A leucine on a helix of NrdH-redoxin from Sporosarcina sits at the middle of the site this nanobody (VHH) is modelled against, with other hydrophobic residues around it and an acidic patch just beyond. All structures and binding effects here are model predictions, and experiments might show otherwise.

Target: MHVMFYTKPGCLLCEETELMMQLLQEDYSLTWTNVNIEEDDTIHEKFMFNIPVIEKDGEVLLSGNFSVDDLVSVLKSNV

Starting nanobody: QVQLVESGGGLVQAGGSLRLSCGASGTISILDAMGWYRQASGKQRELVASINSDGVTAYADSVKGRFTISRDNAKNTVYLQMNSLKPEDTAVYYCKALETLRRRNYFYWGQGTQVTVSS

Predicted starting complex, target first:
Amino acid sequence: MHVMFYTKPGCLLCEETELMMQLLQEDYSLTWTNVNIEEDDTIHEKFMFNIPVIEKDGEVLLSGNFSVDDLVSVLKSNV
Amino acid sequence: QVQLVESGGGLVQAGGSLRLSCGASGTISILDAMGWYRQASGKQRELVASINSDGVTAYADSVKGRFTISRDNAKNTVYLQMNSLKPEDTAVYYCKALETLRRRNYFYWGQGTQVTVSS
Repeated sequence: MHVMFYTKPGCLLCEETELMMQLLQEDYSLTWTNVNIEEDDTIHEKFMFNIPVIEKDGEVLLSGNFSVDDLVSVLKSNV
Repeated sequence: QVQLVESGGGLVQAGGSLRLSCGASGTISILDAMGWYRQASGKQRELVASINSDGVTAYADSVKGRFTISRDNAKNTVYLQMNSLKPEDTAVYYCKALETLRRRNYFYWGQGTQVTVSS
């Protein structure tokens, strides 16, 4: 399962989400592309108030402040 | 080869506390992330708490406010302080670690320690 992971430098929630993804990676064969929203004005405008954003196939699966349990639920639904 | 050894499990009354420890051996590097999973009988193993080398933490909703994860980077040791224990916390608790070497991720598991919370 591969997702887009939209973040920016200094985002604590983004760091927490990445930690969850790193530890769950093996369990769900999870891979992601890191996208720094500050490097593209269009992406920045789209997501700047919603990061971290996890997106698959153009659909936002999770955004903002979510738990380990929320992330696990999404990963189970999209295996 | 990294090896993880858990300790601190046991039997405790509901409302009680336990402190789990997990020591890593076989590396001098600071492990990139460490965490605790648990598996209750007949259930899938679930991530309970995690911590990275910078001290950033994440918790499952069921343990927030009751459990605290911490680590000692010099010893490559992670701790789980479990307070206000409930019978639902009864499980085998496993330590997991992530080591990143030369852009490759290596995952390690402990053998597990039983925690039993009686009502």

Numbering runs sequentially along each chain, without an antibody scheme. The leucine is the target's L23, and the patch is its E26 and D27. Each step mutates the parent, meaning the best nanobody so far.

## Step 1: position 101

What does L101I do in CDR3? It ranks better and is carried forward. Neither side chain touches the target steadily, and the binder's S50 loses its packing against target L23, so the contacts leave the gain unexplained.

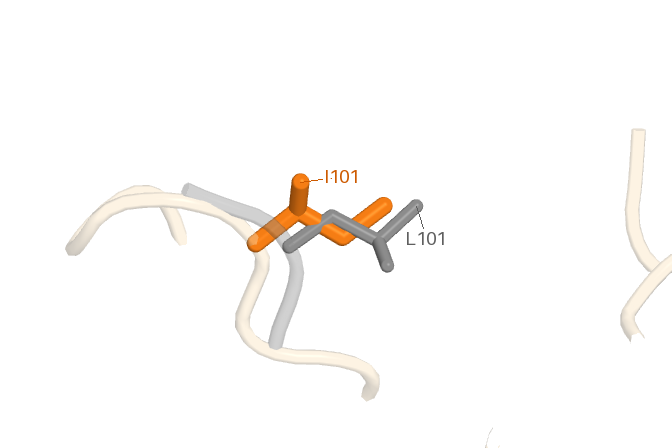
L101I has no target residue close enough to draw; close-ups show old side chains in gray, new ones in orange and target residues in blue. Throughout, dashed lines are the polar contacts of just the one model drawn; a bond that most other predictions lack is treated as absent in the text.

## Step 2: position 107

How does F107R, also in CDR3, fare? It ranks far worse. The phenylalanine lies against target Q25 and E26, whereas the arginine variant cannot be placed reliably. A positive charge might seem to suit E26, but nothing here supports such a pairing.

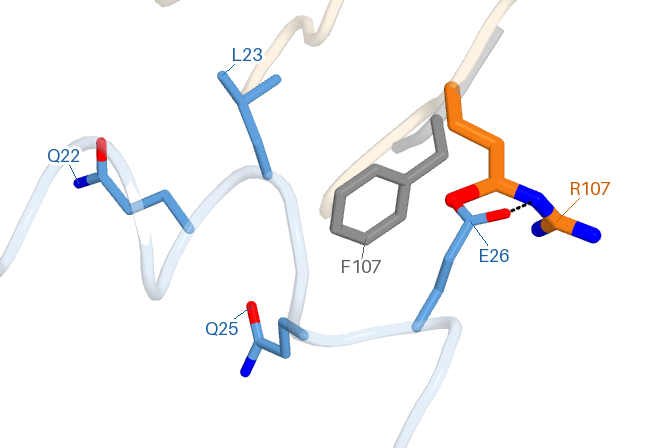
F107R is shown with target Q22, L23, Q25 and E26.

## Step 3: position 96

What follows from K96P in CDR3? Predicted binding is far weaker. The lysine hydrogen-bonds to the backbone of target L23 and forms salt bridges with E26 and D27. Proline makes no lasting contact, and the nanobody sits differently. Losing the charge probably matters, though proline may also distort the backbone.

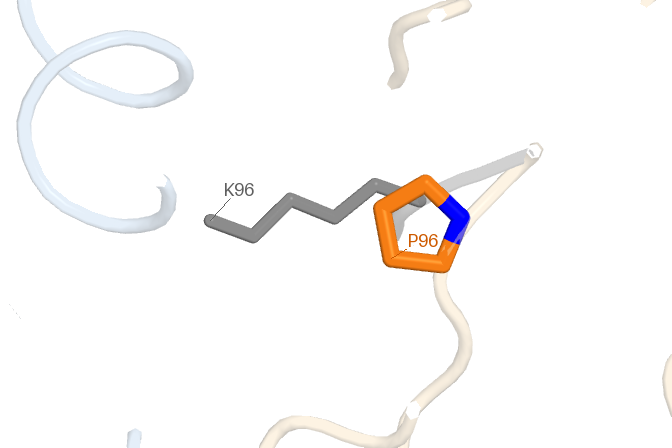
K96P is shown with the old binder laid onto the new pose and no target residue near enough to draw.

## Step 4: position 103

Does R103G in CDR3 change the ranking? Yes, it ranks better and joins L101I in the parent. Neither residue has a steady target contact. Glycine may let the loop bend more comfortably, but that is conjecture.

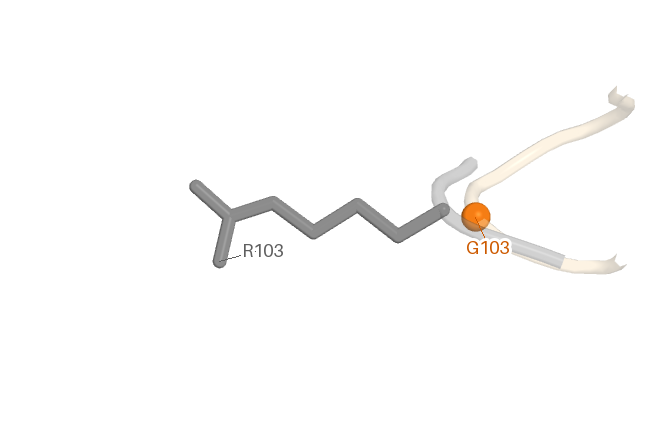
R103G is shown, with no target residue within drawing range.

## Step 5: position 107

What comes of F107N? It ranks about level with the parent and is not kept. Asparagine rests against target E26 but leaves Q25, while target D27 loses its hydrogen bond to binder Y37 and its salt bridge to binder K96. Why these losses cost so little is unclear.

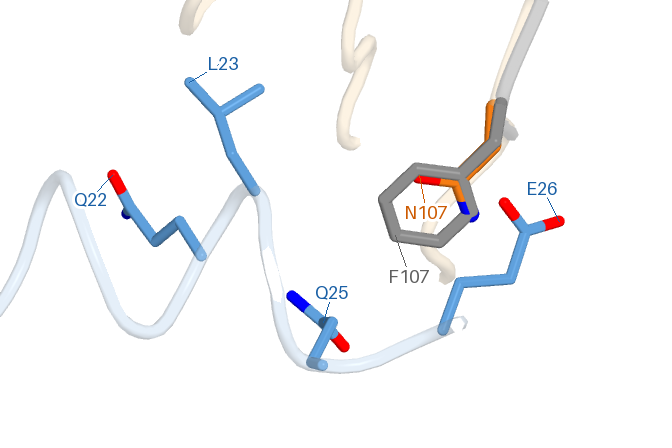
F107N appears beside target Q22, L23, Q25 and E26.

## Step 6: position 107

And F107L? This variant is predicted to bind far more weakly. The ring's packing against target Q25 and E26 gives way to an uncertain binding arrangement. Leucine is also hydrophobic, so that property alone appears insufficient.

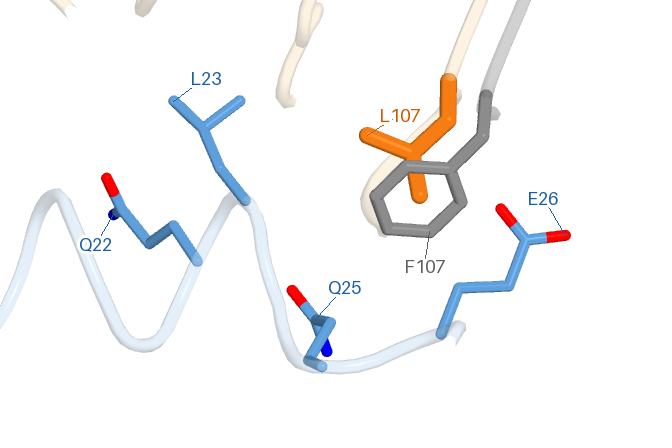
F107L is drawn with target Q22, L23, Q25 and E26.

## Step 7: position 33

What happens with A33P in CDR1? It ranks better and becomes the parent. Alanine touches only target L23, while proline also reaches L19 and Q22, its compact ring plausibly fitting this stretch of helix. Binder Y37 gains packing against target D27, and binder K96 against L23 and E26. Meanwhile, binder L47 and L98 let go of target L23 and Q22, respectively.

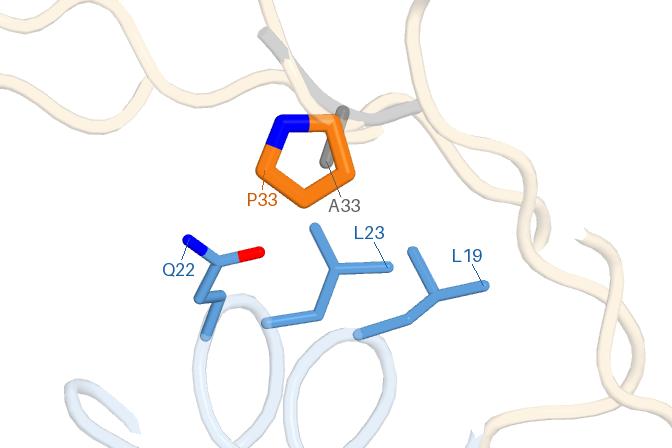
A33P is shown with target L19, Q22 and L23.

## Step 8: position 52

How does N52Y in CDR2 compare? It ranks far worse. Asparagine only grazes target L19, and the tyrosine variant has no dependable placement. There may be too little room for a large ring.

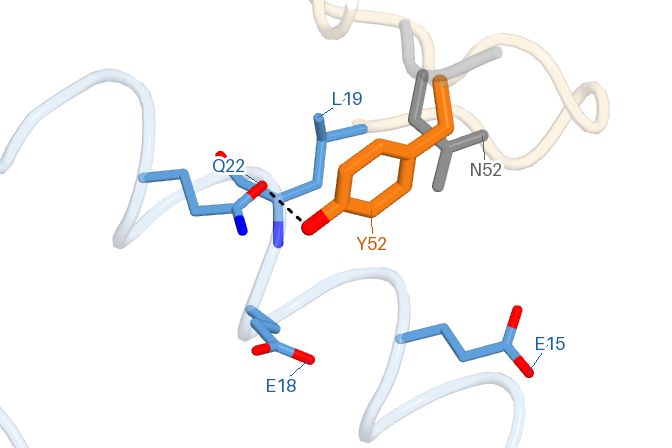
N52Y appears with target E15, E18, L19 and Q22.

## Step 9: position 107

What does F107L do now that the parent carries P33? Predicted binding is again far weaker. This time leucine lies against target Q25 and E26, as phenylalanine does, but its surroundings shift. Binder Y37 trades packing on target D27 for L24, binder N52 replaces S50 against target L19, and binder K96 stops packing against E26. Binder D54 also approaches target E15, and their like charges may add to the cost.

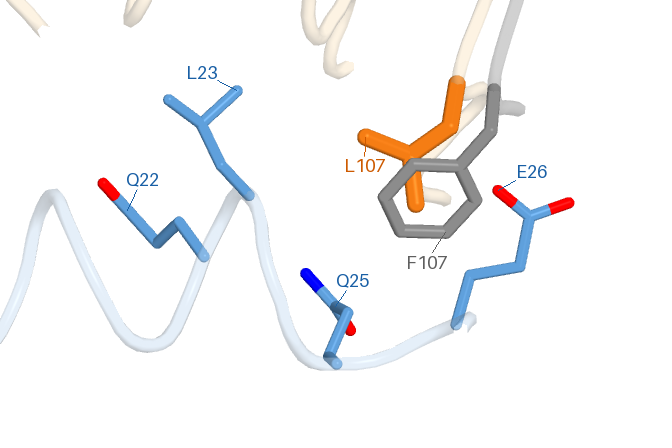
F107L is shown among target Q22, L23, Q25 and E26.

## Step 10: position 33

Where does P33R land? It ranks far worse than the parent. Proline nestles against target L19, Q22 and L23, but with arginine no trustworthy pose emerges. A long, charged chain probably fits this largely hydrophobic spot poorly.

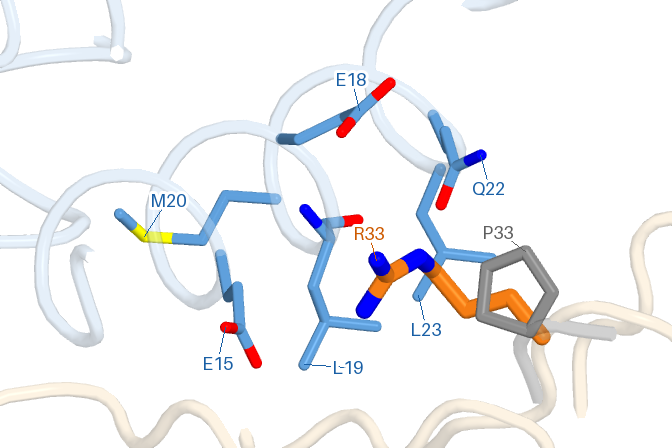
The P33R variant is laid onto the earlier design's pose, with target E15, E18, L19, M20, Q22 and L23.

## Step 11: position 59

Does Y59L in CDR2 make a difference? The ranking is essentially unchanged, and the parent stays. Both residues merely brush target V68, suggesting that the aromatic ring contributes little.

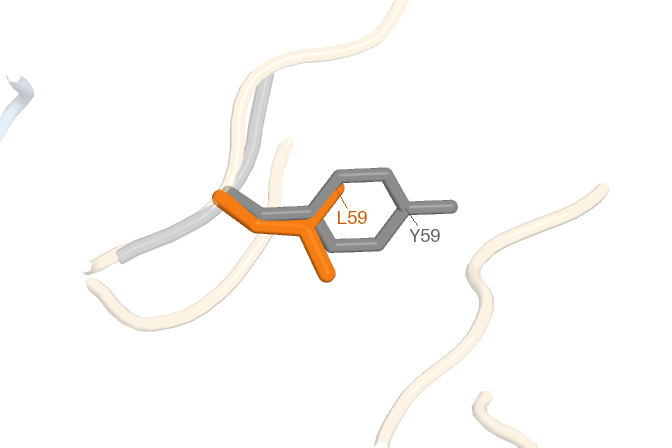
Y59L is shown, with no target residue close enough to include.

## Step 12: position 107

What is the effect of F107T? It ranks worse. Threonine touches and hydrogen-bonds to target E26 but gives up Q25. Binder L47 regains target L23, yet binder Y37 stops packing against D27, and binder K96 loses both its packing and its salt bridge with E26. The new bond apparently cannot make up for this.

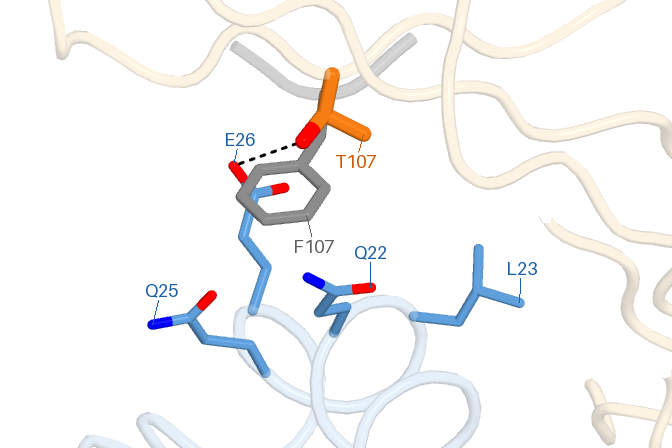
F107T is drawn beside target Q22, L23, Q25 and E26.

## Step 13: position 33

What about P33N? The model predicts far weaker binding. Asparagine still meets target L19 and L23 and turns the Q22 packing into a hydrogen bond, while binder K96 loses its packing against target E26. The drop is large for such modest changes, so proline's rigidity or nonpolar surface may be what counts.

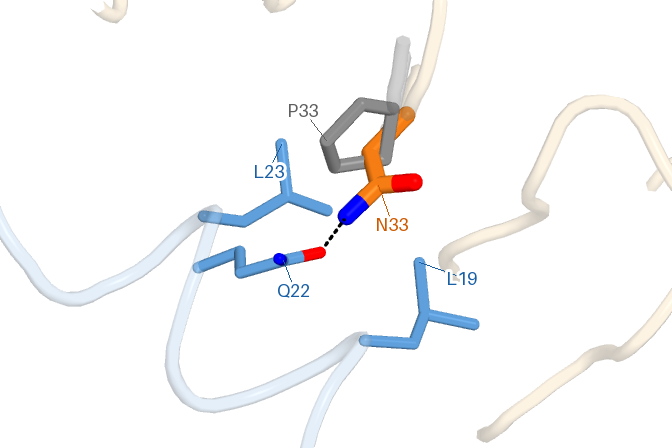
P33N appears with target L19, Q22 and L23.

## Step 14: position 35

How does G35A in CDR1 turn out? It ranks worse. Glycine scarcely reaches target L23, and alanine's methyl presses against it, but binder K96 no longer packs against L23 or E26. The methyl may crowd the lysine out of place.

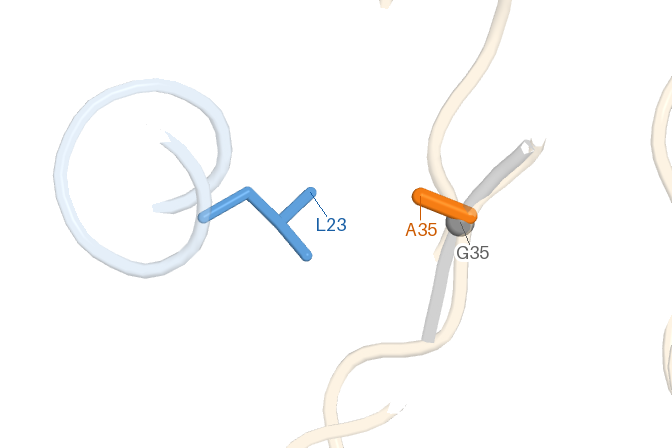
G35A is shown with target L23.

## Step 15: position 59

What does Y59A bring? The ranking holds about steady, and the mutation is not adopted. Alanine, like tyrosine and leucine, only skims target V68, so size seems to matter little here.

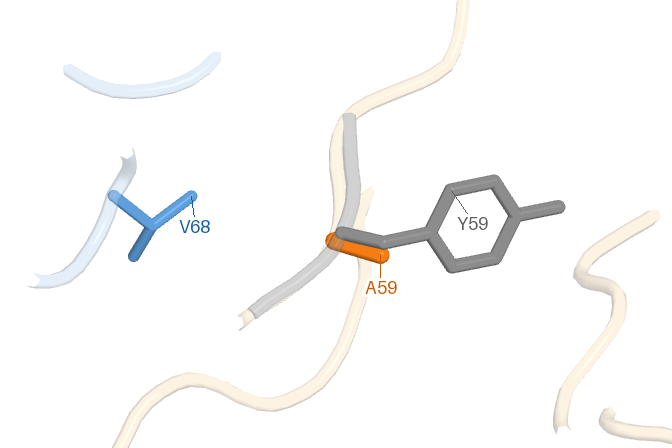
Y59A is drawn with target V68.

## Step 16: position 33

How does P33L perform? It is predicted to bind far more weakly. Proline's seat against target L19, Q22 and L23 gives way to an unresolved pose. With arginine and asparagine also faring poorly, the position seems to need compactness as well as nonpolar character.

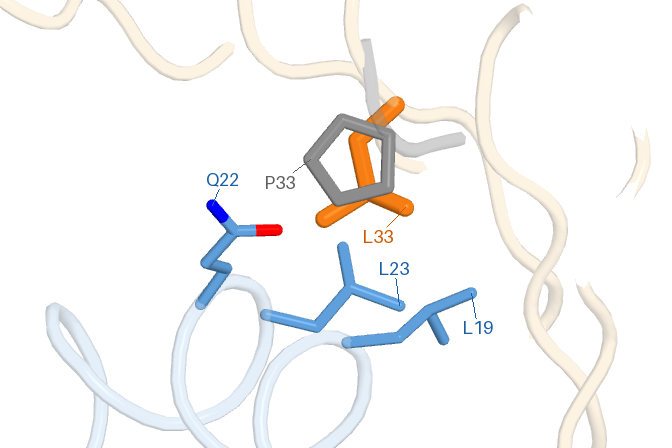
P33L is shown beside target L19, Q22 and L23.

## Step 17: position 107

What results from F107H? It ranks worse. Histidine keeps target E26 but loses Q25. Binder L47 and L98 return to target L23 and Q22, while binder Y37 stops packing against D27, and binder K96 loses its E26 packing and D27 salt bridge. This smaller, more polar ring seems to support its neighbours less well than phenylalanine.

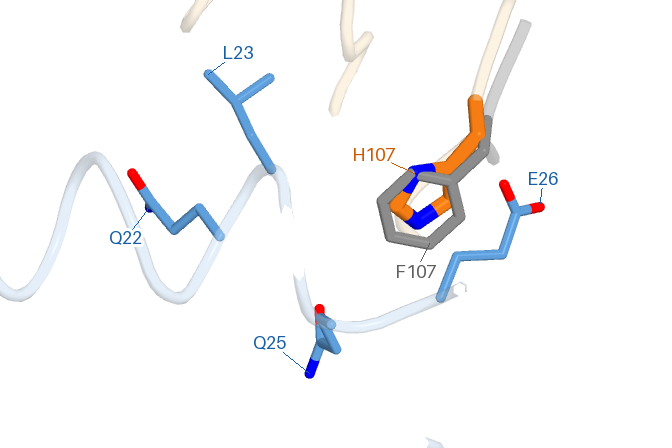
F107H appears with target Q22, L23, Q25 and E26.

## What the target wants

The best design carries A33P/L101I/R103G. It ranks far better than the start, and its interface is predicted with confidence.

Final nanobody: QVQLVESGGGLVQAGGSLRLSCGASGTISILDPMGWYRQASGKQRELVASINSDGVTAYADSVKGRFTISRDNAKNTVYLQMNSLKPEDTAVYYCKALETIRGRNYFYWGQGTQVTVSS

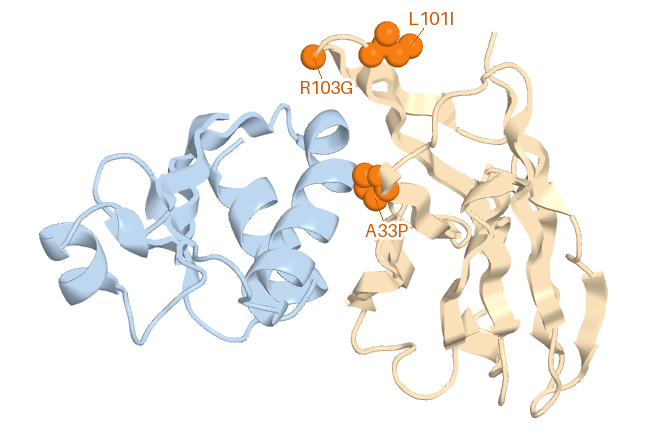
The final complex shows the target in pale blue, the binder in pale orange and the side chains changed from the start as orange spheres.

Around target L19, Q22 and L23, the predictions favor a compact, rigid proline at binder position 33, with glycine at 35. At target E26 and D27, they favor the positive charge of binder K96, alongside hydrogen bonds from the unmutated Y37 and W109. Phenylalanine at 107 covers target Q25 and E26. No tested replacement beats it, and only asparagine, tried before A33P, keeps level.

Binder L47, V56 and A58 supply further nonpolar packing, and binder Q44 and N105 hydrogen-bond to target K76 and Q25, though none of these is tested. Nor is binder D61, which remains near the like-charged target D69. Position 59 tolerates smaller residues, while isoleucine at 101 and glycine at 103 are favored without steady contact.

The predictions argue against bulky or polar residues at 33, tyrosine at 52, proline at 96, and arginine or leucine at 107. They also caution against gaining a contact at the expense of K96's modelled hold on the target.